The target was a TusA family sulfurtransferase from Poseidonia, or possibly one domain of it. The site was a largely helical surface with adjoining loops, where nonpolar side chains lay among charged and polar ones. The binder was a nanobody of 122 residues, numbered here sequentially rather than by an antibody scheme.

Target sequence: MAEKKSEVKATHRLDVLGFYCPVPVVKTRQTLHKLTNGDVLEVLADDPETLHDMPLLLNRSQHQLLGIVNENGEIRFTIEVIK

Starting nanobody: QVQLVESGGGLVQAGGSLRLSCAASGRTFSRNVMGWFRQAPGKERDIVAAISGSGGSTYYADSVKGRFTISRDNAKNTVYLQMNSLKPEDTAVYYCNAVYFVDDRIGPFGSWGQGTQVTVSS

Predicted starting complex, target first:
């Protein structure tokens, strides 16, 4: 059972299932640019490269990666938008 | 320190073509997702194309799909943008960089090159 620690509700969802590098990281970047401070973005991906690319993207921004849940190749990133 | 040098811009008539180059020194870009960005006066810097580290997969903004082609030559540590069927709306300074430079946290915005001007006349 995955740990149910976060109670932060997503305000927006980005579905990038079935896309490969570089599409998931580019679309996440574009979405973050459109969102406003305080939004919570949930990104759904199945490209394992996102486990490498998403932390790199977020480390180069003010946004916070609140969590990663990886369930049998479906990966959910929860990101707080900070602007 | 990594340096990025964009080149290949110029003045061209609508419908024309240009090929931009981005030469990188150092190791930062050898396996990074690389992108071409553009910025018109008074506008934000927007991504127009991106390419995976290996060069096997690409992304294009809707406004340039079918007209622009991004490629890379990792032996030369160089990224290219072939721009065909150019429109006046493509007029901008073009920059290359790793896609991960969202907020310019590396240095005081010094990770961007000077860019190369593309001007498309009607």
């Amino acid at each position: 059972m995955a740990e149910k620690k976060s109670e932060v509700k997503a305000t927006h969802r980005l579905d990038v299932l079935g896309f490969y590098c570089p599409v998931p990281v580019v679309k996440t970047r574009q979405t973050l640019h459109k969102l406003t401070n305080g939004d919570v973005l949930e990104v759904l991906a199945d490209d394992p490269e996102t486990l490498h690319d998403m932390p790199l993207l977020l480390n180069r921004s003010q946004h916070q990666l609140l969590g990663i849940v990886n369930e049998n190749g479906e990966i959910r990133f929860t990101i707080e938008v900070i602007k | 320190q990594v340096q990025l040098v964009e080149s290949g811009g110029g003045l061209v008539q609508a419908g024309g073509s240009l090929r931009l180059s981005c030469a990188a020194s150092g190791r930062t870009f050898s396996r990074n997702v690389m992108g071409w960005f553009r910025q018109a006066p008074g506008k934000e810097r927007d991504i127009v194309a991106a390419i995976s580290g290996s060069g096997g997969s690409t992304y294009y903004a809707d406004s340039v799909k079918g007209r622009f082609t991004i490629s890379r030559d990792n032996a030369k540590n160089t990224v290219y943008l072939q721009m065909n069927s150019l429109k006046p709306e493509d007029t901008a300074v073009y920059y290359c960089n790793a896609v991960y430079f969202v907020d310019d946290r590396i240095g005081p915005f010094g990770s961007w090159g000077q860019g190369t001007q593309v001007t498309v006349s009607s």

All structures and outcomes below were computed, not measured, and real binding may differ.

In the starting model, the nanobody's CDR1 and CDR2 loops met the target around Cys21 and Pro22, its framework lay against Val26, Arg29 and Gln30, and CDR3 reached the stretch from Asp53 to Ser61. Each mutant was made from, and compared with, the best design so far, called the incumbent. Mutations always refer to the nanobody.

## Mutant 1: Y59P, V99I, Y100V

In CDR2, Tyr59 had rested on target Val26 and hydrogen-bonded to Gln30. In CDR3, the Val99 backbone had bonded to target Arg29, while Tyr100 lay against Val25, Asp53, Leu56 and Leu57 and hydrogen-bonded to Asp53. Predicted affinity fell sharply, and the model could not place the mutant reliably. Losing both aromatic rings probably stripped away useful surface, and proline may also have distorted the backbone.

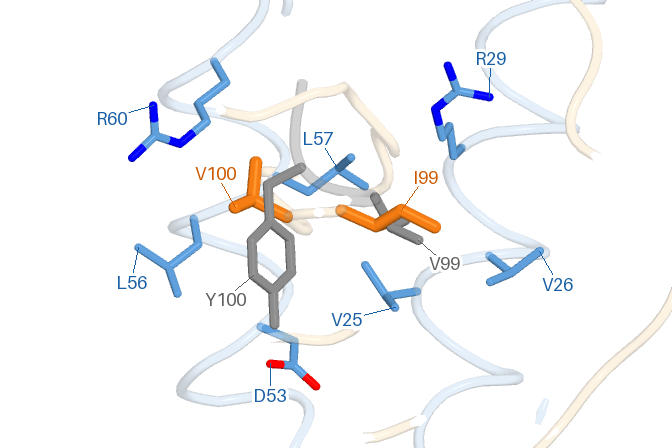
Y100V and V99I overlaid on the earlier pose near target Val25, Arg29, Asp53 and Leu57, with old side chains gray, new ones orange and target residues blue. These views use one predicted model apiece and draw its polar contacts as dashes; only those that persist from model to model count as bonds in the text.

## Mutant 2: G107F

Gly107, in CDR3, had made no lasting contact with the target. The mutant was expected to be a weaker binder, and its position was uncertain. This version of the loop may have been unable to accommodate a large ring in place of flexible glycine.

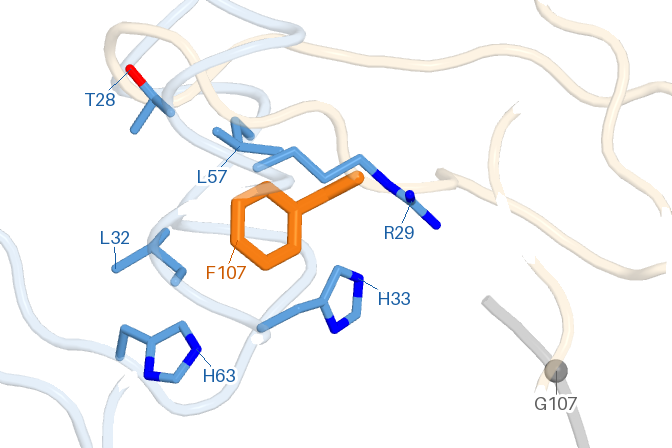
G107F overlaid on the earlier pose near target Arg29, Leu32, His33 and Leu57.

## Mutant 3: D103E

Asp103, also in CDR3, had no consistent partner on the target. Lengthening it by a methylene group made the modelled interaction much weaker, with no trustworthy pose. The contacts did not explain this, though aspartate often supports turns in ways glutamate cannot.

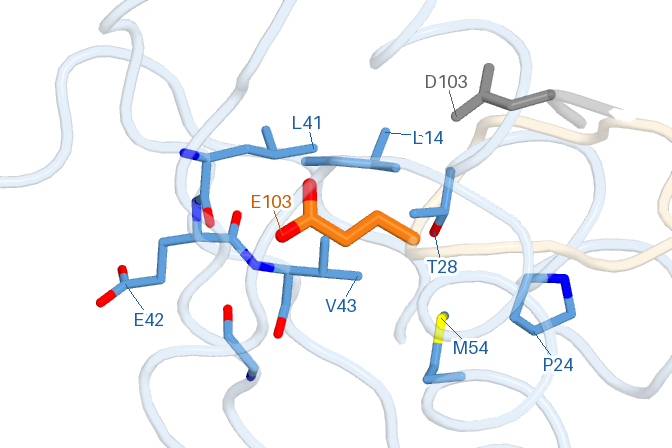
D103E overlaid on the earlier pose near target Pro24, Thr28, Val43 and Met54.

## Mutant 4: F101G

The ring of Phe101 in CDR3 had leaned on target Arg60. Predicted affinity increased when it was removed, and this mutant became the incumbent. The Gly101 backbone now hydrogen-bonded to target Arg29, and neighboring Val102 gained contact with target His63. Glycine probably let the loop settle into a closer fit that was worth more than the ring's contact.

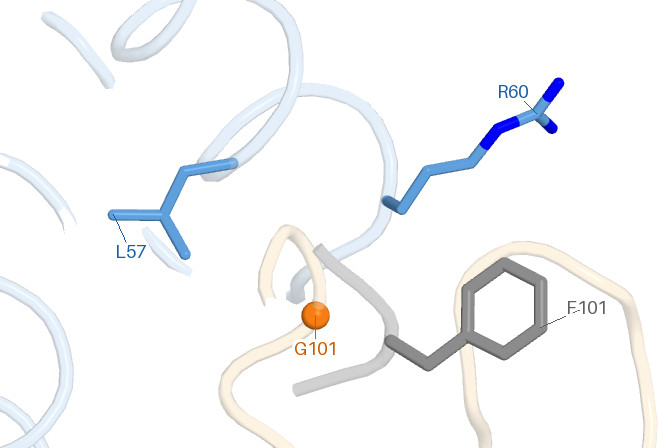
F101G beside target Leu57 and Arg60.

## Mutant 5: R31T, V33R, T58M

In CDR1, Arg31 had grazed target His52 and Val33 had sat on Pro22. Thr58 in CDR2 had only brushed target Pro22 and Val23. A large decrease in predicted affinity followed, and no dependable complex emerged. A long, charged arginine seemed a poor partner for the nonpolar proline ring, but the other mutations could have contributed.

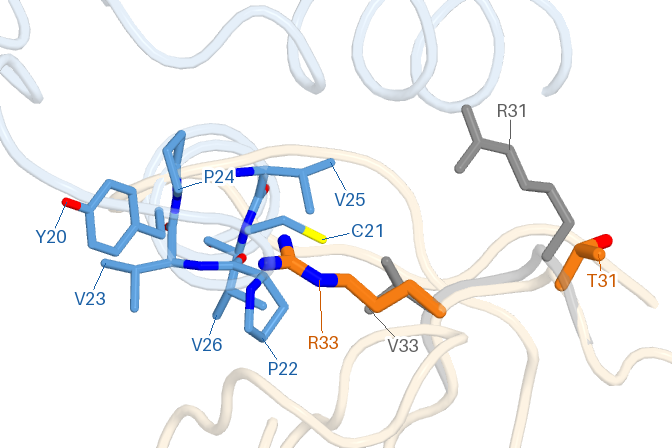
V33R and R31T overlaid on the earlier pose near target Tyr20, Cys21 and Pro22.

## Mutant 6: V33L, G101W, V102H

Val33 had contacted target Pro22, the Gly101 backbone had bonded to Arg29, and Val102 had nestled among Arg29, Leu32, Leu57 and His63. This mutant was expected to be a far weaker binder and could not be positioned with confidence. All three replacements were larger, so crowding was a plausible cause.

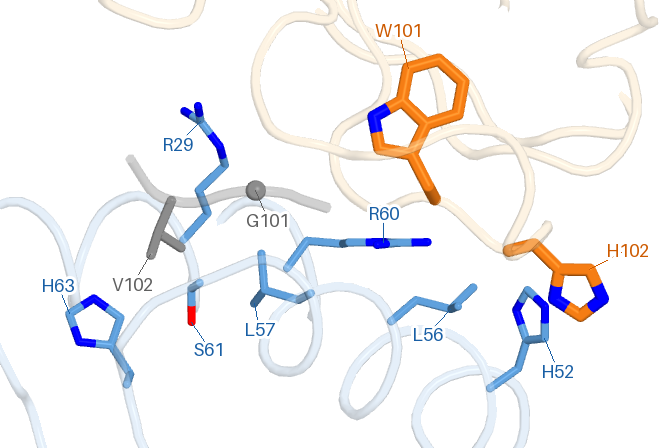
V102H and G101W overlaid on the earlier pose near target Arg29, Leu57, Ser61 and His63.

## Mutant 7: S52F

Ser52 in CDR2 had lain against target Cys21. With phenylalanine there, predicted affinity fell steeply and the binding arrangement became uncertain. Serine can approach a surface very closely, and the space it filled was probably too small for a ring.

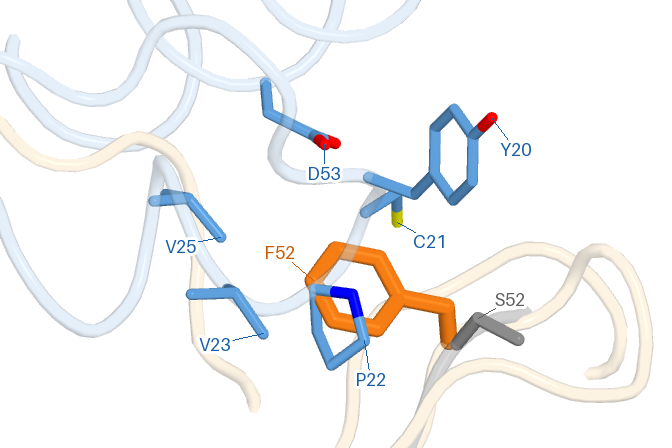
S52F overlaid on the earlier pose near target Tyr20, Cys21 and Pro22.

## Mutant 8: T58I, Y59R, D103G

Thr58 had lightly touched target Pro22 and Val23, Tyr59 had covered Val26, and Asp103 had lacked a regular contact. The modelled interaction got much weaker, leaving no reliable pose. Arginine may have covered the nonpolar valine less well than tyrosine, although its effect could not be separated from the others.

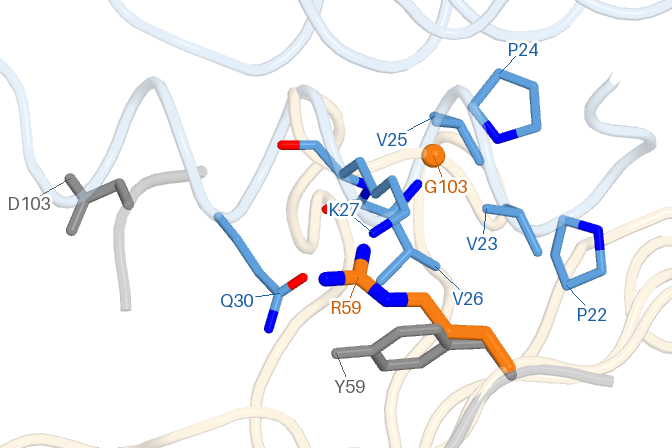
Y59R and D103G overlaid on the earlier pose near target Val23, Val26, Lys27 and Gln30.

## Mutant 9: V33I, I106P, G107F

Val33 had rested on target Pro22, while Ile106 and Gly107 in CDR3 had made no persistent contact. Predicted affinity rose greatly, and the three mutations joined F101G in a new incumbent.

Ile33 reached target Cys21 as well as Pro22, and Phe107 lay across target Leu56, Asn59 and Arg60. Pro106 stayed clear of the target, and Tyr100 lost its hydrogen bond to target Asp53. G107F alone had lowered predicted affinity in the starting design, so its value evidently depended on context. Gly101 or the rigid Pro106 may have positioned the ring, but no single mutation could be credited with the gain.

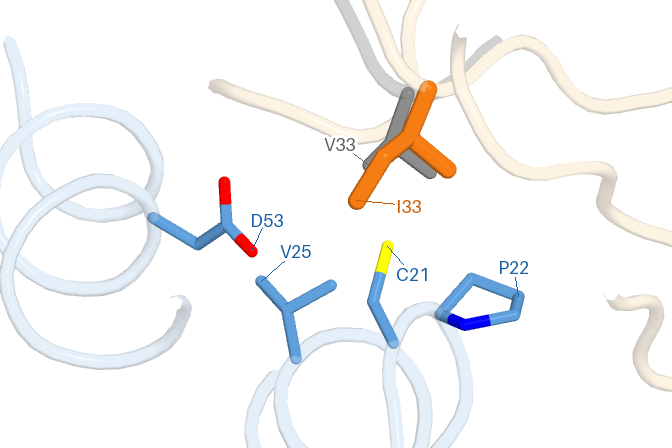
V33I beside target Cys21, Pro22, Val25 and Asp53.

## Mutant 10: A50M

The methyl group of Ala50 in CDR2 had sat against target Pro22. The mutant was expected to be a much weaker binder, and the model found no convincing placement. Methionine kept the nonpolar character, which suggested that its length was the problem.

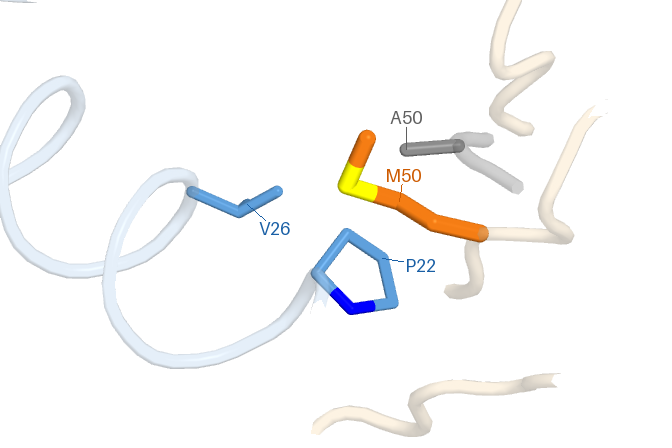
A50M beside target Pro22 and Val26.

## Mutant 11: S57Y

Ser57 in CDR2 had hydrogen-bonded to the backbone of target Cys21. Predicted affinity decreased. Tyr57 merely skimmed target Cys21 and Pro22, and the bond was gone. Tyrosine also carries a hydroxyl, but probably held it too far out to do the same job.

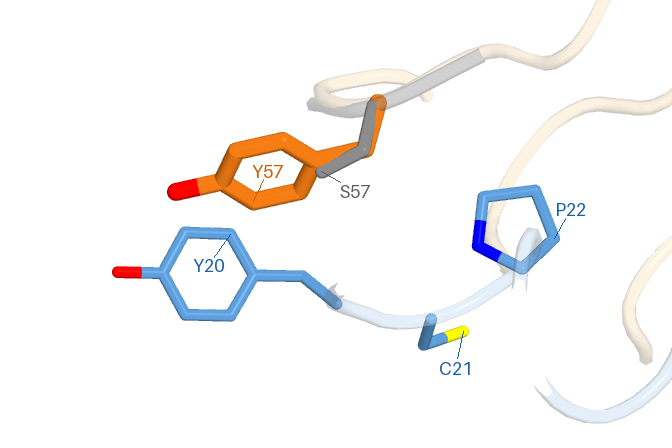
S57Y beside target Tyr20, Cys21 and Pro22.

## Mutant 12: G101F, F107G, F109Y

In the incumbent, the Gly101 backbone had bonded to target Arg29 and to the backbone of Leu57. Phe107 had covered target Leu56, Asn59 and Arg60, while Phe109 in CDR3 had no stable contact. The modelled interaction got weaker.

Phe101 kept the Leu57 bond and pressed against target Arg29, Leu32, Leu57, Ser61 and His63, but the Arg29 bond disappeared and Val102 lost His63. Neither Gly107 nor Tyr109 engaged the target. A ring at 101, despite its broad contact, apparently did not make up for these losses.

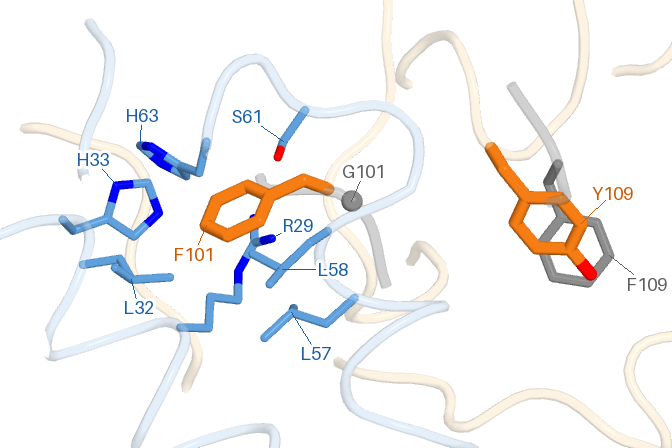
G101F and F109Y, shown with target Arg29, Leu32, Leu57 and His63.

## Mutant 13: T58S

Thr58 had made only glancing contact with target Pro22 and Val23. Predicted affinity was essentially unchanged, and the incumbent was retained. Ser58 brushed the same residues, suggesting that the threonine methyl group contributed little.

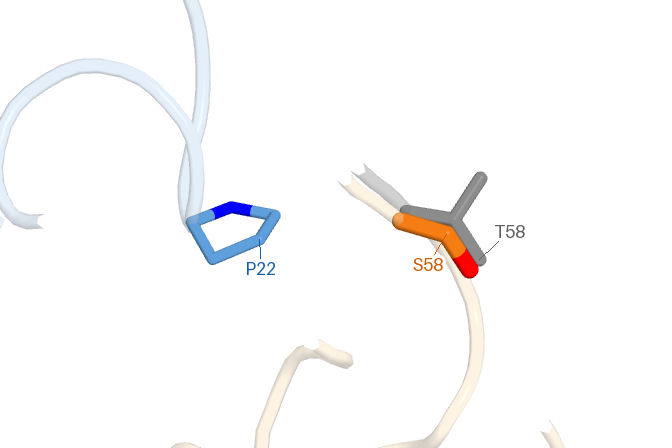
T58S beside target Pro22.

## Mutant 14: I51V, T58N, Y100V

Ile51 in CDR2 had grazed target Pro22, Thr58 had grazed Pro22 and Val23, and Tyr100 had lain against Asp53, Leu56 and Leu57. Predicted affinity fell a long way.

Val51 and Asn58 kept the light contacts. Val100 touched target Val25, Leu56 and Leu57 but no longer Asp53. Further along the loop, Gly101 lost its bonds to target Arg29 and Leu57, and Val102 came away from Leu57. The tyrosine may therefore have braced its neighbors, although Y100V was never tested alone.

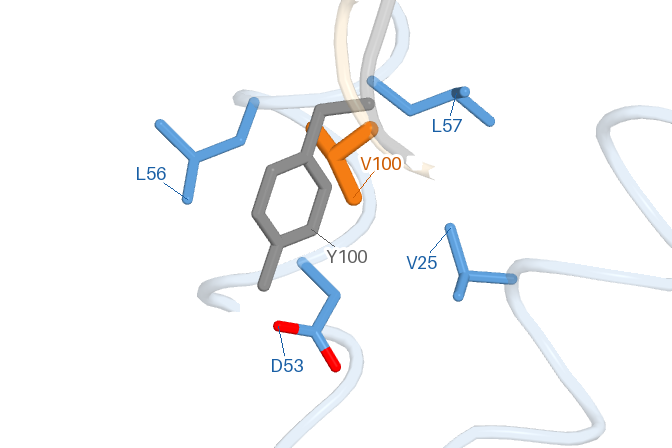
Y100V among target Val25, Asp53, Leu56 and Leu57.

## Mutant 15: F107S

Phe107 had spanned target Leu56, Asn59 and Arg60. The serine mutant was expected to be a far weaker binder. Ser107 made no lasting contact, and Gly101 lost its bond to the target Leu57 backbone. New contacts of Val102 with target Ser61 and of Pro108 with target Arg60 did not compensate. This single mutation showed that the ring mattered in the incumbent, probably by covering the leucine and the arginine's long side chain while steadying the loop.

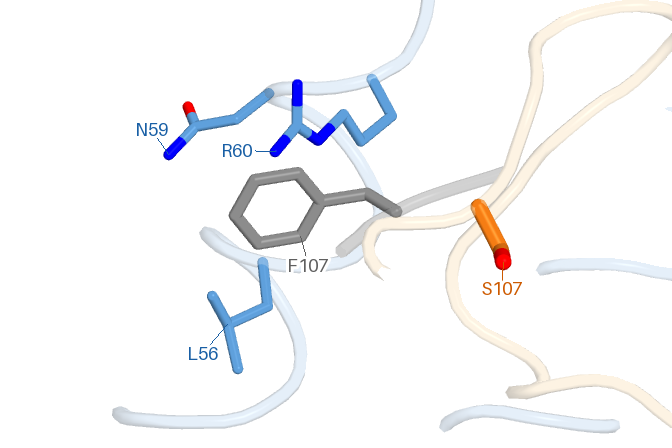
F107S beside target Leu56, Asn59 and Arg60.

## Mutant 16: V99Y, V102D, F107Q

The Val99 backbone had bonded to target Arg29, Val102 had contacted Leu57 and His63, and Phe107 had rested on Leu56, Asn59 and Arg60. Predicted affinity decreased.

The nanobody shifted. Tyr99 lay against target Val25, Val26 and Arg29, Ile33 reached Val25, and Asn97 and the Ala98 backbone bonded to Arg29. However, Asp102 lost hold of the target, Gln107 only grazed Arg60, Ile47 left Val26 and Gln30, and Ala50 left Pro22. The polar replacements probably suited the target's leucines poorly, and the new arrangement did not repay what was lost.

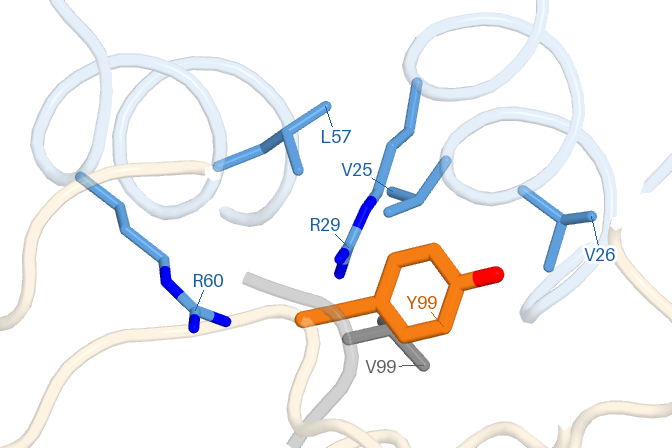
V99Y near target Val25, Val26 and Arg29.

## Mutant 17: A50Y

Ala50 had fitted against target Pro22. The modelled interaction became much weaker, with no well-defined pose. Since both flexible methionine and rigid tyrosine lowered predicted affinity here, lack of room was the simplest explanation.

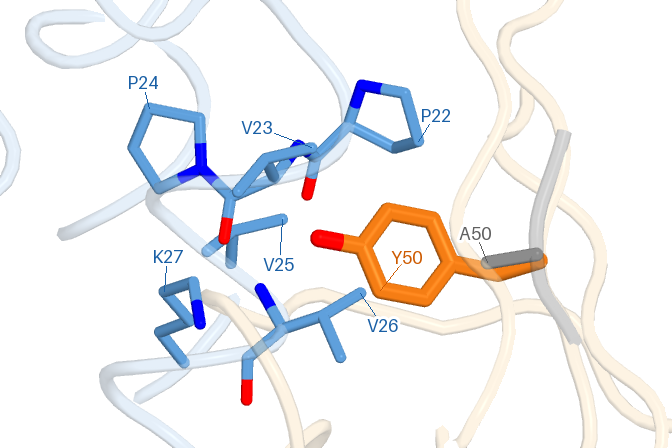
A50Y overlaid on the earlier pose near target Pro22, Val23 and Val26.

## Mutant 18: T58I

Thr58 had lain just within reach of target Pro22 and Val23. Predicted affinity fell. Ile58 still brushed Pro22 but no longer Val23, a change too small to explain the result. Because serine had been tolerated, this position may have preferred a small side chain with a hydroxyl.

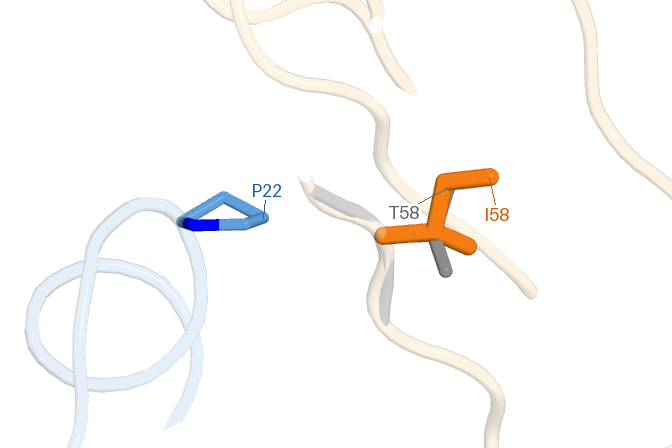
T58I beside target Pro22.

## Mutant 19: T58A, Y59K, F107L

Thr58 had skimmed target Pro22 and Val23, Tyr59 had covered Val23 and Val26 while bonding to Gln30, and Phe107 had lain on Leu56, Asn59 and Arg60. Predicted affinity decreased greatly, and the mutant could not be placed reliably. Aromatic rings had been removed from both ends of the interface, which probably mattered, though each mutation's share was unknown.

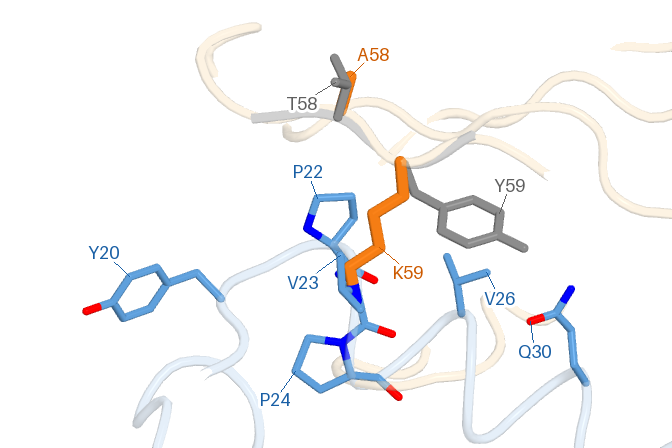
Y59K and T58A overlaid on the earlier pose near target Pro22, Val23, Val26 and Gln30.

## The resulting design

The best design overall was mutant 9, carrying V33I, F101G, I106P and G107F. It was expected to be a much stronger binder than the starting nanobody, and its interface was modelled with confidence.

Final sequence: QVQLVESGGGLVQAGGSLRLSCAASGRTFSRNIMGWFRQAPGKERDIVAAISGSGGSTYYADSVKGRFTISRDNAKNTVYLQMNSLKPEDTAVYYCNAVYGVDDRPFPFGSWGQGTQVTVSS

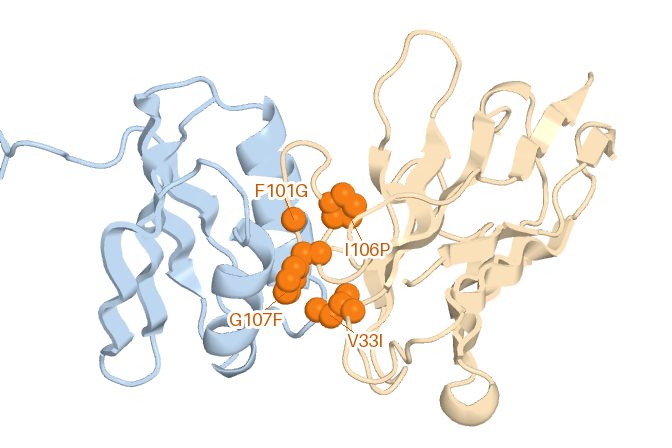
The whole final complex, with the target pale blue, the nanobody pale orange and side chains that differ from the start shown as orange spheres.

Around target Cys21 and Pro22, the predictions favored a close fit from compact side chains: nonpolar Ile33 and Ala50, a small Ser52, and Ser57 bonding to the target backbone. Threonine or serine served at 58. Nearby, Tyr59 covered target Val23 and Val26 and bonded to Gln30. The framework also took part, with Phe37 on target Arg29, Ile47 on Val26 and Gln30, and Glu44 bonding to His33, although these positions were never varied.

In CDR3, the predictions favored aromatic Tyr100 and Phe107 against the target's Leu56 region, with Phe107 placed in a loop that also held Gly101 and Pro106. Glycine at 101 allowed backbone bonds to target Arg29 and Leu57. These were supported by the Val99 backbone on Arg29, nonpolar Val102 on Leu57 and His63, and Arg105 bonding to the Arg60 backbone.

The changes to avoid, on these predictions, were added bulk at 50, 52, 57 or 101, isoleucine at 58 and loss of the ring at 107. Replacing Tyr59 or Tyr100 also looked unfavorable, though only in combination with other mutations, and the result for Asp103 warned that even a residue without a steady target contact could matter.